Side-chain swaps in a minibinder against a Prevotella protein-tyrosine-phosphatase

A lone tryptophan marked the loop at one end of the binding site on this Prevotella protein-tyrosine-phosphatase. The site also took in neighboring loops, a short helix and parts of the target's strands. All structures described here were computer models of the binder with its target, and all outcomes were predicted rather than measured.

Target sequence: MDKYKEEKEEIKILFICLGNICRSPAANAIMQHLVENEHVAHRFYIDSAGMGNWHVGDLPDRRMREHGAKRNYKIDHIARQFNRNIDFENFDYIVVMDEENYADVCSQAKSVEERGKVLKMCNFFQQYKGQTAVPDPYYGDAKAFDFALDLIEDGCKGLYNSLKKKHNL

Starting binder, 63 residues: MKFTREEFELVQRALHENRTLEDMARALDALIARAEATGNGSLREFAEQAVGAVLEKRRREAQ

The two are predicted to dock like this:
């Protein structure tokens, strides 16, 4: 009986950055690509949001879309704002890109349980262990976008490995 | 109240697939009607905040 319910139960991940046009939509696409390649996409629901509302309704930044496309990622999530009344309840893991995102999301948590859902991408780095954030590439150049993608790939791989063990994937 | 994958996907389609302000408004109304029919007040709030905010932004841009 519970066997069939467990097959449809999903692991829900929400990636957060400031504007939801660079880092978090890239993480969204990269994690989706990873779980598809591992043939476990049916176990995951992956979304992203921003702390701000300036870009609501926009495609991801053109530069991030172009850099991602060179790596075969479809970075096309339409920007939305984080909603504490919806997102804390509906997501199992809320993964933030930097310390400012962490402080912002945690300031909206109303319990230890909600706060416990908030994780830092940098804590999943395996190759970039000294790196403490995914820097915002918005005001940077092509190297900033490539570096952000390198970090997000590393963090998503570490996150996946952690979740694979925890959820017996 | 938690959303199903289908409910999340309906919101995403409303954001991605509507070419006119009128079509987006109809998609929002349909999401609200679904939320009411299923008693899902959280879905109503999400649809209004996500789709409604985009609709409002695009209406201002059209002026």
């Amino acid at each position: 009986m519970d066997k069939y319910k467990e097959e449809k139960e999903e692991i829900k991940i929400l990636f957060i950055c400031l504007g939801n046009i660079c880092r978090s939509p890239a993480a969204n696409a990269i994690m989706q690509h990873l779980v598809e390649n591992e043939h476990v996409a049916h176990r995951f629901y992956i979304d992203s949001a921003g702390m701000g509302n300036w870009h609501v309704g926009d495609l991801p930044d053109r530069r991030m879309r172009e850099h991602g496309a060179k790596r075969n990622y479809k970075i096309d999530h339409i920007a939305r704002q984080f909603n504490r009344n919806i997102d804390f309840e509906n997501f199992d893991y809320i993964v933030v890109m930097d310390e400012e995102n962490y402080a912002d999301v945690c300031s909206q948590a109303k319990s230890v349980e909600e706060r416990g859902k908030v994780l830092k991408m940098c804590n999943f780095f395996q190759q970039y262990k000294g790196q403490t954030a995914v820097p915002d590439p918005y005001y940077g150049d092509a190297k900033a976008f490539d570096f952000a993608l390198d970090l997000i790939e590393d963090g998503c791989k570490g996150l996946y490995n952690s979740l694979k063990k925890k959820h017996n994937l | 109240m938690k959303f199903t994958r289908e409910e999340f996907e309906l919101v995403q389609r409303a954001l991605h697939e509507n070419r006119t302000l009128e079509d987006m408004a109809r998609a929002l109304d349909a999401l609200i009607a679904r939320a009411e029919a299923t008693g899902n007040g959280s879905l109503r709030e999400f649809a209004e905040q996500a789709v409604g905010a985009v609709l409002e932004k695009r209406r201002r841009e059209a002026q």

The binder met the target through its N-terminal loop and its first and third helices. Each variant was built on, and compared with, the baseline, meaning the best design up to that point.

R5K replaced an arginine in the binder's first helix that lay against target Glu10, formed a salt bridge with it and hydrogen-bonded to the backbone of target Phe44. The swap was expected to weaken the complex greatly, and no reliable placement was found for the variant. Lysine keeps the charge but lacks arginine's reach and branched hydrogen-bonding group, which may have mattered in this particular baseline.

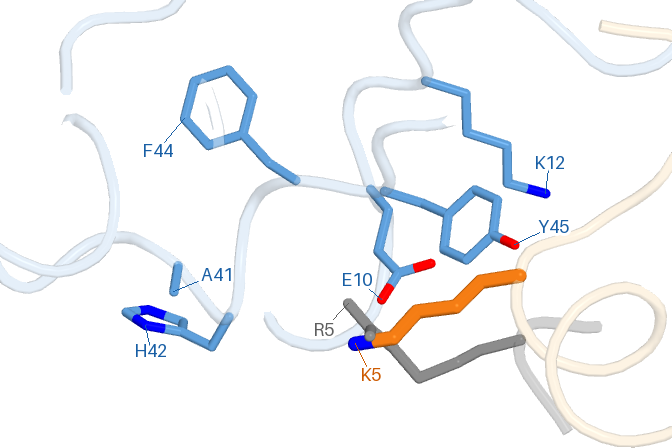
R5K overlaid on the baseline pose, with the old side chain gray, the new one orange, and target residues including Glu10, Phe44 and Tyr45 blue. Throughout, dashed lines are the polar contacts of just the one model drawn; the discussion ignores those that don't recur across predictions.

K2H and V54D were made together. Binder Lys2, in the N-terminal loop, had grazed target Glu89 and Asn90, while Val54, in the third helix, rested on target Gly57. Predicted binding was far lower than for the baseline, and the variant's position was uncertain. An acid near target Asp58 could have been repelled, but the effects of the swaps were not separated.

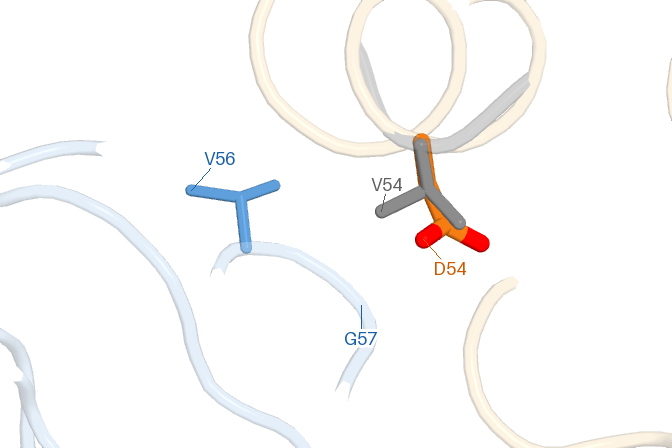
V54D overlaid on the baseline pose beside target Val56 and Gly57.

R5I and H16D changed the first helix, where Arg5 had engaged target Glu10 and Phe44, and His16 had leaned on target Ile78. With these swaps, the modeled interaction was severely undermined, leaving no dependable contacts to inspect. Isoleucine cannot form a salt bridge, and aspartate would bring negative charge toward target Asp76, so either could have contributed.

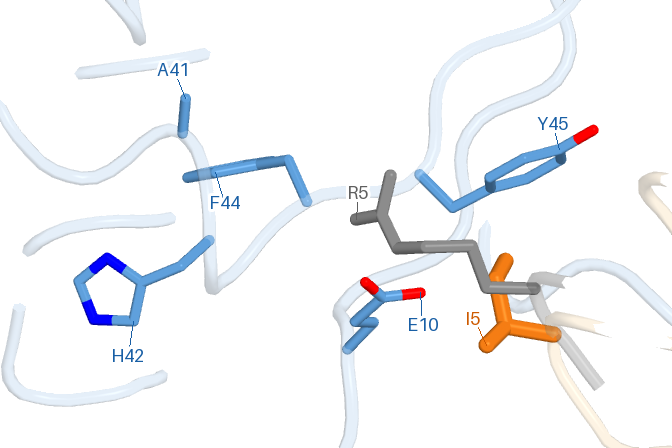
R5I with target Glu10, Phe44 and Tyr45.

Q49S shortened a third-helix glutamine that touched and hydrogen-bonded to target Asn83. It was expected to leave the strength of the complex about unchanged, and it was not adopted. Serine only brushed target Asn83 and Ile86, which suggested that the glutamine's hydrogen bond had added little.

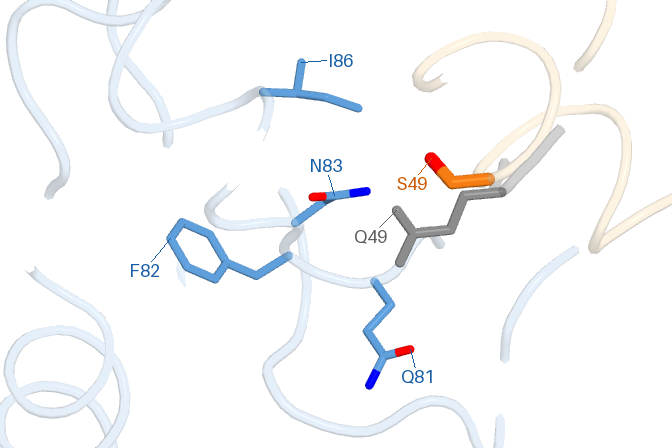
Q49S with target Gln81, Phe82, Asn83 and Ile86.

K57S replaced a third-helix lysine that hydrogen-bonded to the backbone of target Trp54 and Val56, lay against Val56 and paired with the charge of Asp58. Computed binding strength fell below that of the baseline. Serine scarcely reached this loop, and binder Arg58 lost its hydrogen bond to target Gly57. New contacts from binder Arg5 to target Tyr45 and from binder Gln12 to target His77 apparently did not make up for the long, charged side chain.

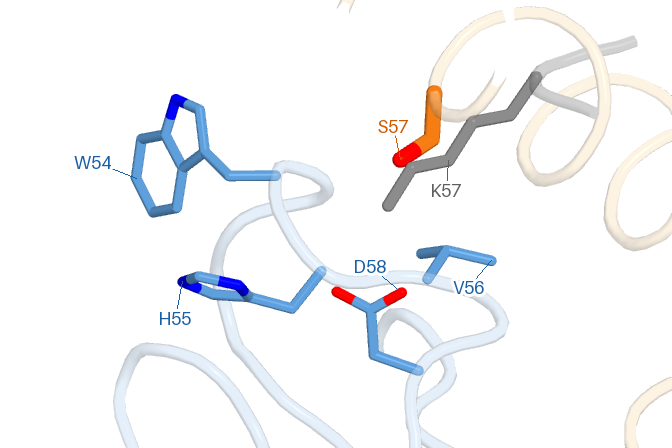
K57S with target Trp54, His55, Val56 and Asp58.

F46V exchanged the third-helix phenylalanine that sat against target Arg80 and Ile86. Owing to this swap, the predicted interaction was badly undermined, and the binder could not be placed with confidence. Valine was probably too short to span those residues, and its branching near the backbone also suits helices poorly.

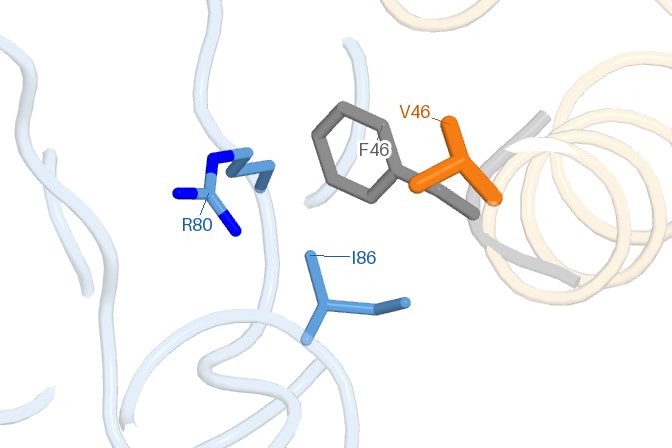
F46V overlaid on the baseline pose beside target Arg80 and Ile86.

Q49M put methionine in place of the binder glutamine that hydrogen-bonded to target Asn83. The swap was expected to weaken the complex sharply, and it yielded no trustworthy arrangement. Since serine had been tolerated, loss of the hydrogen bond was an unlikely cause. A long nonpolar chain may have fitted this polar spot badly, though no contacts were available to confirm it.

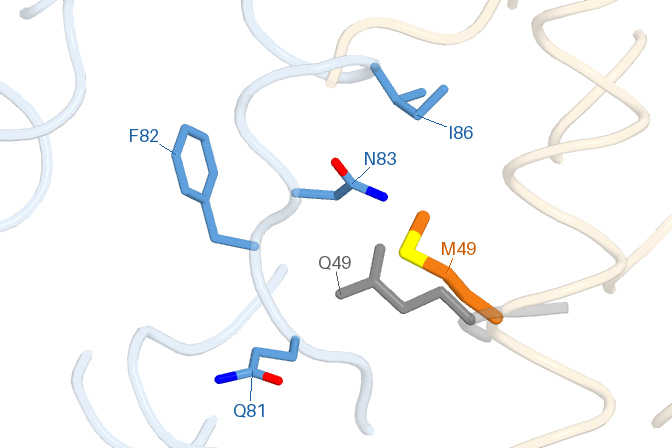
Q49M overlaid on the baseline pose beside target Gln81, Phe82, Asn83 and Ile86.

L15I and V54W altered the binder's first-helix contact with target Ile78 and its third-helix contact with target Gly57, respectively. Modeled binding was far weaker than for the baseline, with no settled orientation. Tryptophan may have been too bulky so close to the target backbone, although the reshaped side chain at position 15 could also have been responsible.

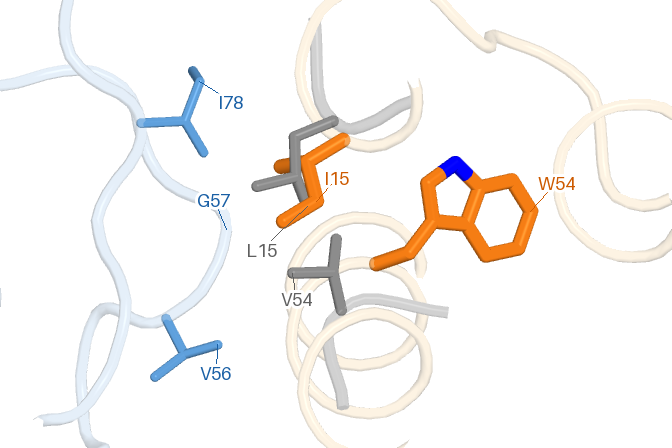
V54W and L15I with target Val56, Gly57 and Ile78.

F3T changed a residue in the binder's N-terminal loop whose ring touched target Ile86 and Asn90, and whose backbone hydrogen-bonded to target Lys12 and Asn90. The swap undermined the predicted interaction, and the new contacts could not be assigned. A small polar side chain plausibly offered too little nonpolar surface to seat the loop against the target helix.

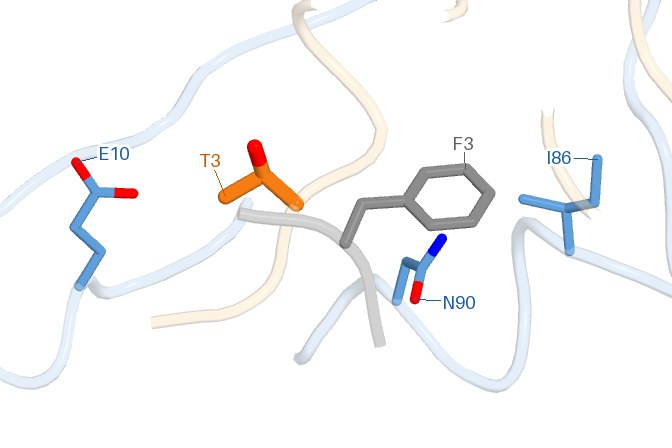
F3T with target Glu10, Ile86 and Asn90.

F46Q substituted glutamine for the binder ring that covered target Arg80 and Ile86. It was expected to weaken the complex greatly, and no convincing placement emerged. Taken with F46V, this suggested a need for a large nonpolar face, able to lie along both the arginine and the isoleucine.

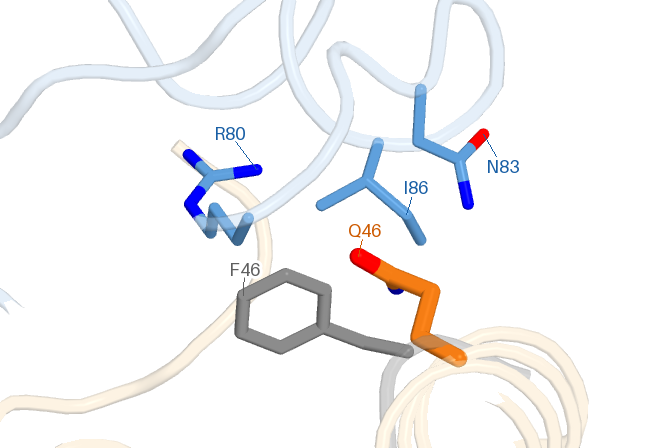
F46Q overlaid on the baseline pose beside target Arg80, Asn83 and Ile86.

R5N and F8Y were combined in the first helix, where Arg5 had reached target Glu10 and Phe44, and Phe8 had nestled among target Tyr45, Asn90 and Phe91. Predicted binding was lower than for the baseline, and the geometry was unresolved. Asparagine gave up the charge, while tyrosine added a hydroxyl to a largely aromatic pocket, and either might have been costly.

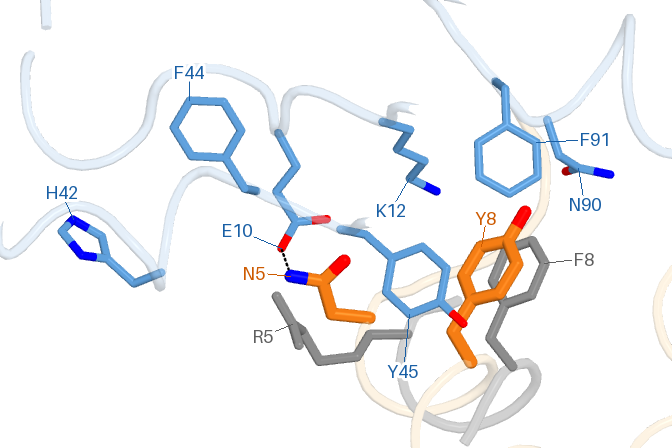
R5N and F8Y with target Glu10, Phe44, Tyr45, Asn90 and Phe91.

H16R replaced the first-helix histidine that rested on target Ile78. With this swap, the modeled interaction was reinforced, and the variant became the baseline. Arginine kept the Ile78 contact and hydrogen-bonded to the backbone of target Asp76. Binder Gln12 also engaged target His77, and binder Arg5 met target Tyr45. A longer, positive side chain probably suited a loop that offered both nonpolar surface and a nearby acid.

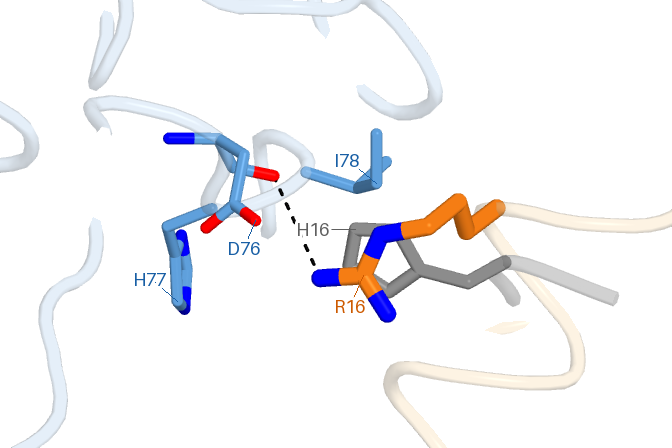
H16R with target Asp76, His77 and Ile78.

R5K was then made in the design carrying Arg16, where binder Arg5 touched target Glu10 and Tyr45, with a salt bridge to Glu10 and a hydrogen bond to the Phe44 backbone. The swap was expected to leave binding about unchanged, and arginine was retained. Lysine still lay against Glu10 and Tyr45 but made neither polar link. Given its earlier cost, support from Arg16 may have made those links dispensable.

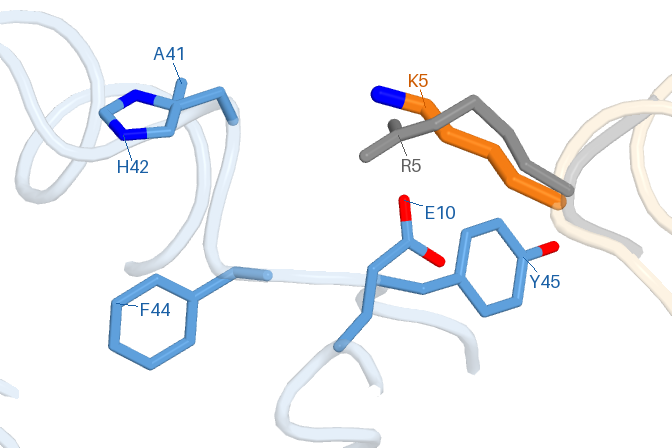
R5K with target Glu10, Ala41, His42, Phe44 and Tyr45.

K2R and A53L changed the loop lysine that skimmed target Glu89 and Asn90 and a third-helix alanine with no consistent target contact. Predicted binding was higher than for the baseline, and both swaps were carried forward. Arg2 lay against target Asn90, hydrogen-bonded to its backbone and formed a salt bridge with target Asp92, despite approaching the positive target Lys12. Leu53 reached target Val56. Either set of added contacts could have accounted for the gain.

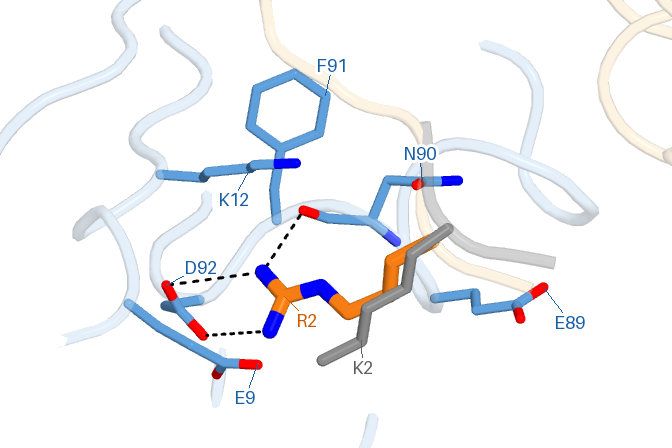
K2R with target Lys12, Glu89, Asn90 and Asp92.

K57I replaced the binder lysine linked to target Asp58 and to the backbone of target Trp54 and Val56. Because of this swap, the computed interaction was severely undermined, and the binder had no well-defined position. Like serine, isoleucine lacks both length and charge, consistent with this loop favoring an amino group that can reach its carbonyls and its acid.

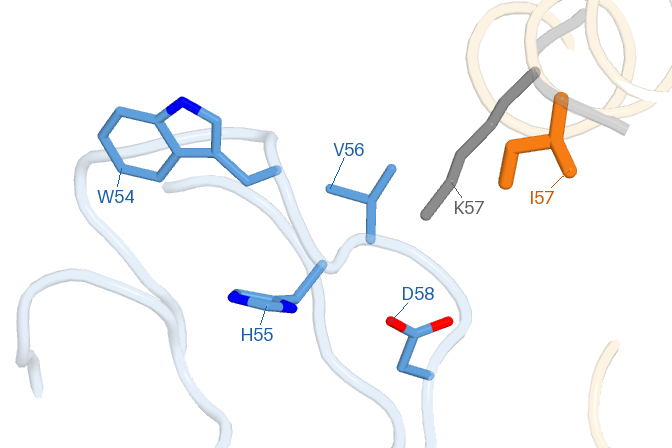
K57I overlaid on the baseline pose beside target Trp54, His55, Val56 and Asp58.

F3L returned to the loop phenylalanine that contacted target Ile86 and Asn90 and bonded through its backbone to target Lys12 and Asn90. The swap was expected to strengthen the complex, and it joined the baseline. Leucine kept the backbone bonds and the Asn90 contact, while binder Phe8 took over Ile86. Binder Leu53 shifted from target Val56 to Gln81, and binder Arg2 lost its salt bridge. Leucine may have let the binder settle more favorably while supplying the nonpolar bulk that threonine lacked.

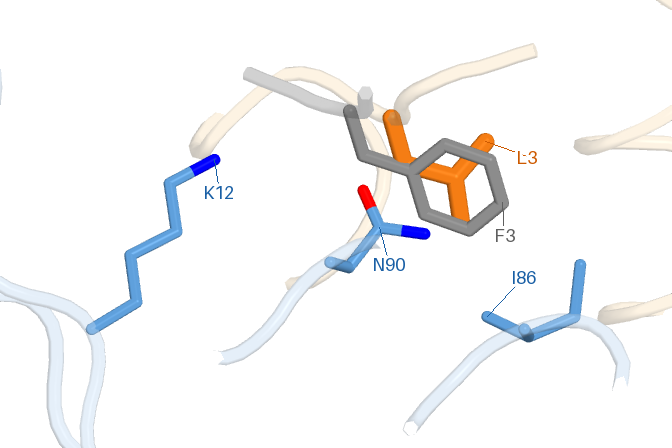
F3L with target Lys12, Ile86 and Asn90.

F46V and V54I were paired in the third helix, where Phe46 had covered target Arg80 and Ile86, and Val54 had touched target Val56 and Gly57. Predicted binding was far below that of the baseline, with no reliable model of the contacts. F46V alone had been similarly damaging in the starting design, making it the likely cause, while the effect of V54I remained unknown.

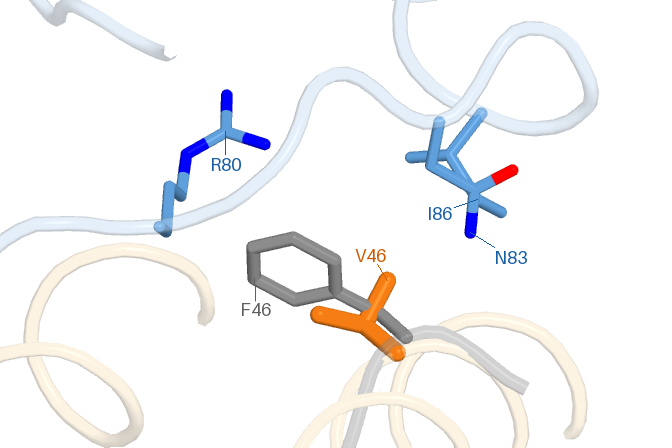
F46V with target Arg80, Asn83 and Ile86.

E45Y replaced a third-helix glutamate that touched and hydrogen-bonded to target Asn85. The swap undermined the modeled interaction, although tyrosine kept those contacts and added target Ile86. Binder Met1 gained backbone bonds to target Asn85 and Asn90, and binder Leu3 reached Ile86 but lost its bond to target Lys12. Binder Gln49 and Leu53 no longer rested on target Asn83 and Gln81. The ring may have displaced its neighbors, but these mixed changes did not clearly explain the result.

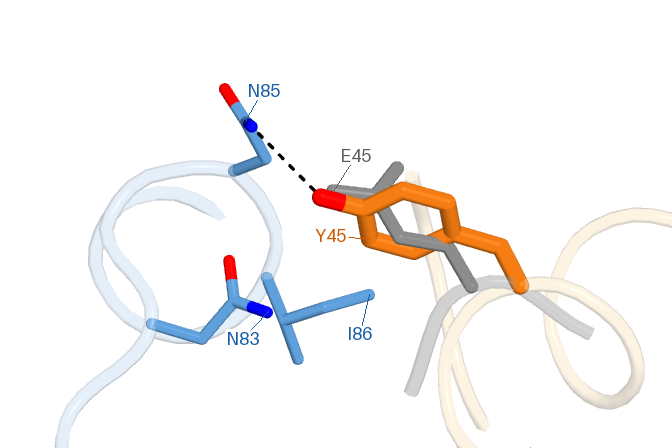
E45Y with target Asn83, Asn85 and Ile86.

F8M exchanged the first-helix ring held among target Tyr45, Ile86, Asn90 and Phe91. It was expected to weaken the complex and was not kept. Methionine retained only Tyr45 and Phe91, binder Gln12 stopped packing against target Ile78, and binder Arg16 lost its hydrogen bond to target Asp76. Binder Arg2 regained its salt bridge and binder Glu45 reached Ile86, but a flexible chain probably filled the pocket less well than a flat ring.

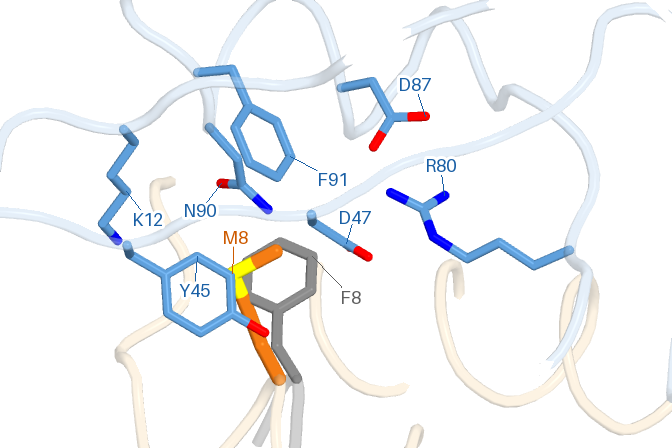
F8M with target Tyr45, Asn90 and Phe91 and their neighbors.

The best design overall carried K2R, F3L, H16R and A53L. It was predicted to bind far better than the starting design, and its interface was modeled with confidence.

Final binder: MRLTREEFELVQRALRENRTLEDMARALDALIARAEATGNGSLREFAEQAVGLVLEKRRREAQ

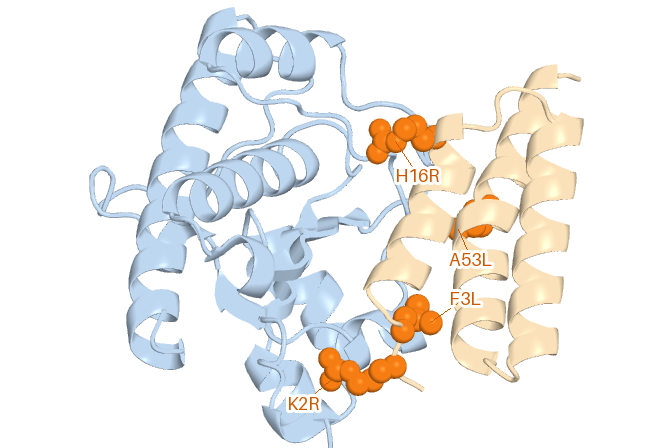
The whole final complex, with the target pale blue, the binder pale orange and the side chains changed by K2R, F3L, H16R and A53L as orange spheres.

The predictions favored a nonpolar center built around target Ile86. Binder position 8 did best as phenylalanine, set against target Tyr45 and Phe91, and so did position 46, spanning target Arg80 and Ile86. Beside them, position 3 favored leucine over both phenylalanine and threonine, with its backbone bonded to target Lys12 and Asn90.

Around that center, the predictions favored long, positive binder side chains: Lys57 for target Asp58 and the adjacent loop backbone, and Arg16 for target Asp76 and Ile78, a stretch also contacted by binder Gln12 and Leu15. Arginine was the safer choice at position 5, facing target Glu10, since lysine was tolerated only after Arg16 was present. Binder Arg2 and Leu53 were favored as a pair.

The predictions argued against small or polar replacements at position 46, methionine at 8 or 49, tyrosine at 45, and loss of the positive charge at 57, whereas position 49 accepted a small polar residue. Swaps at position 54 were never tested alone, but every variant containing one fared poorly, leaving a compact valine as the best-supported choice against target Gly57.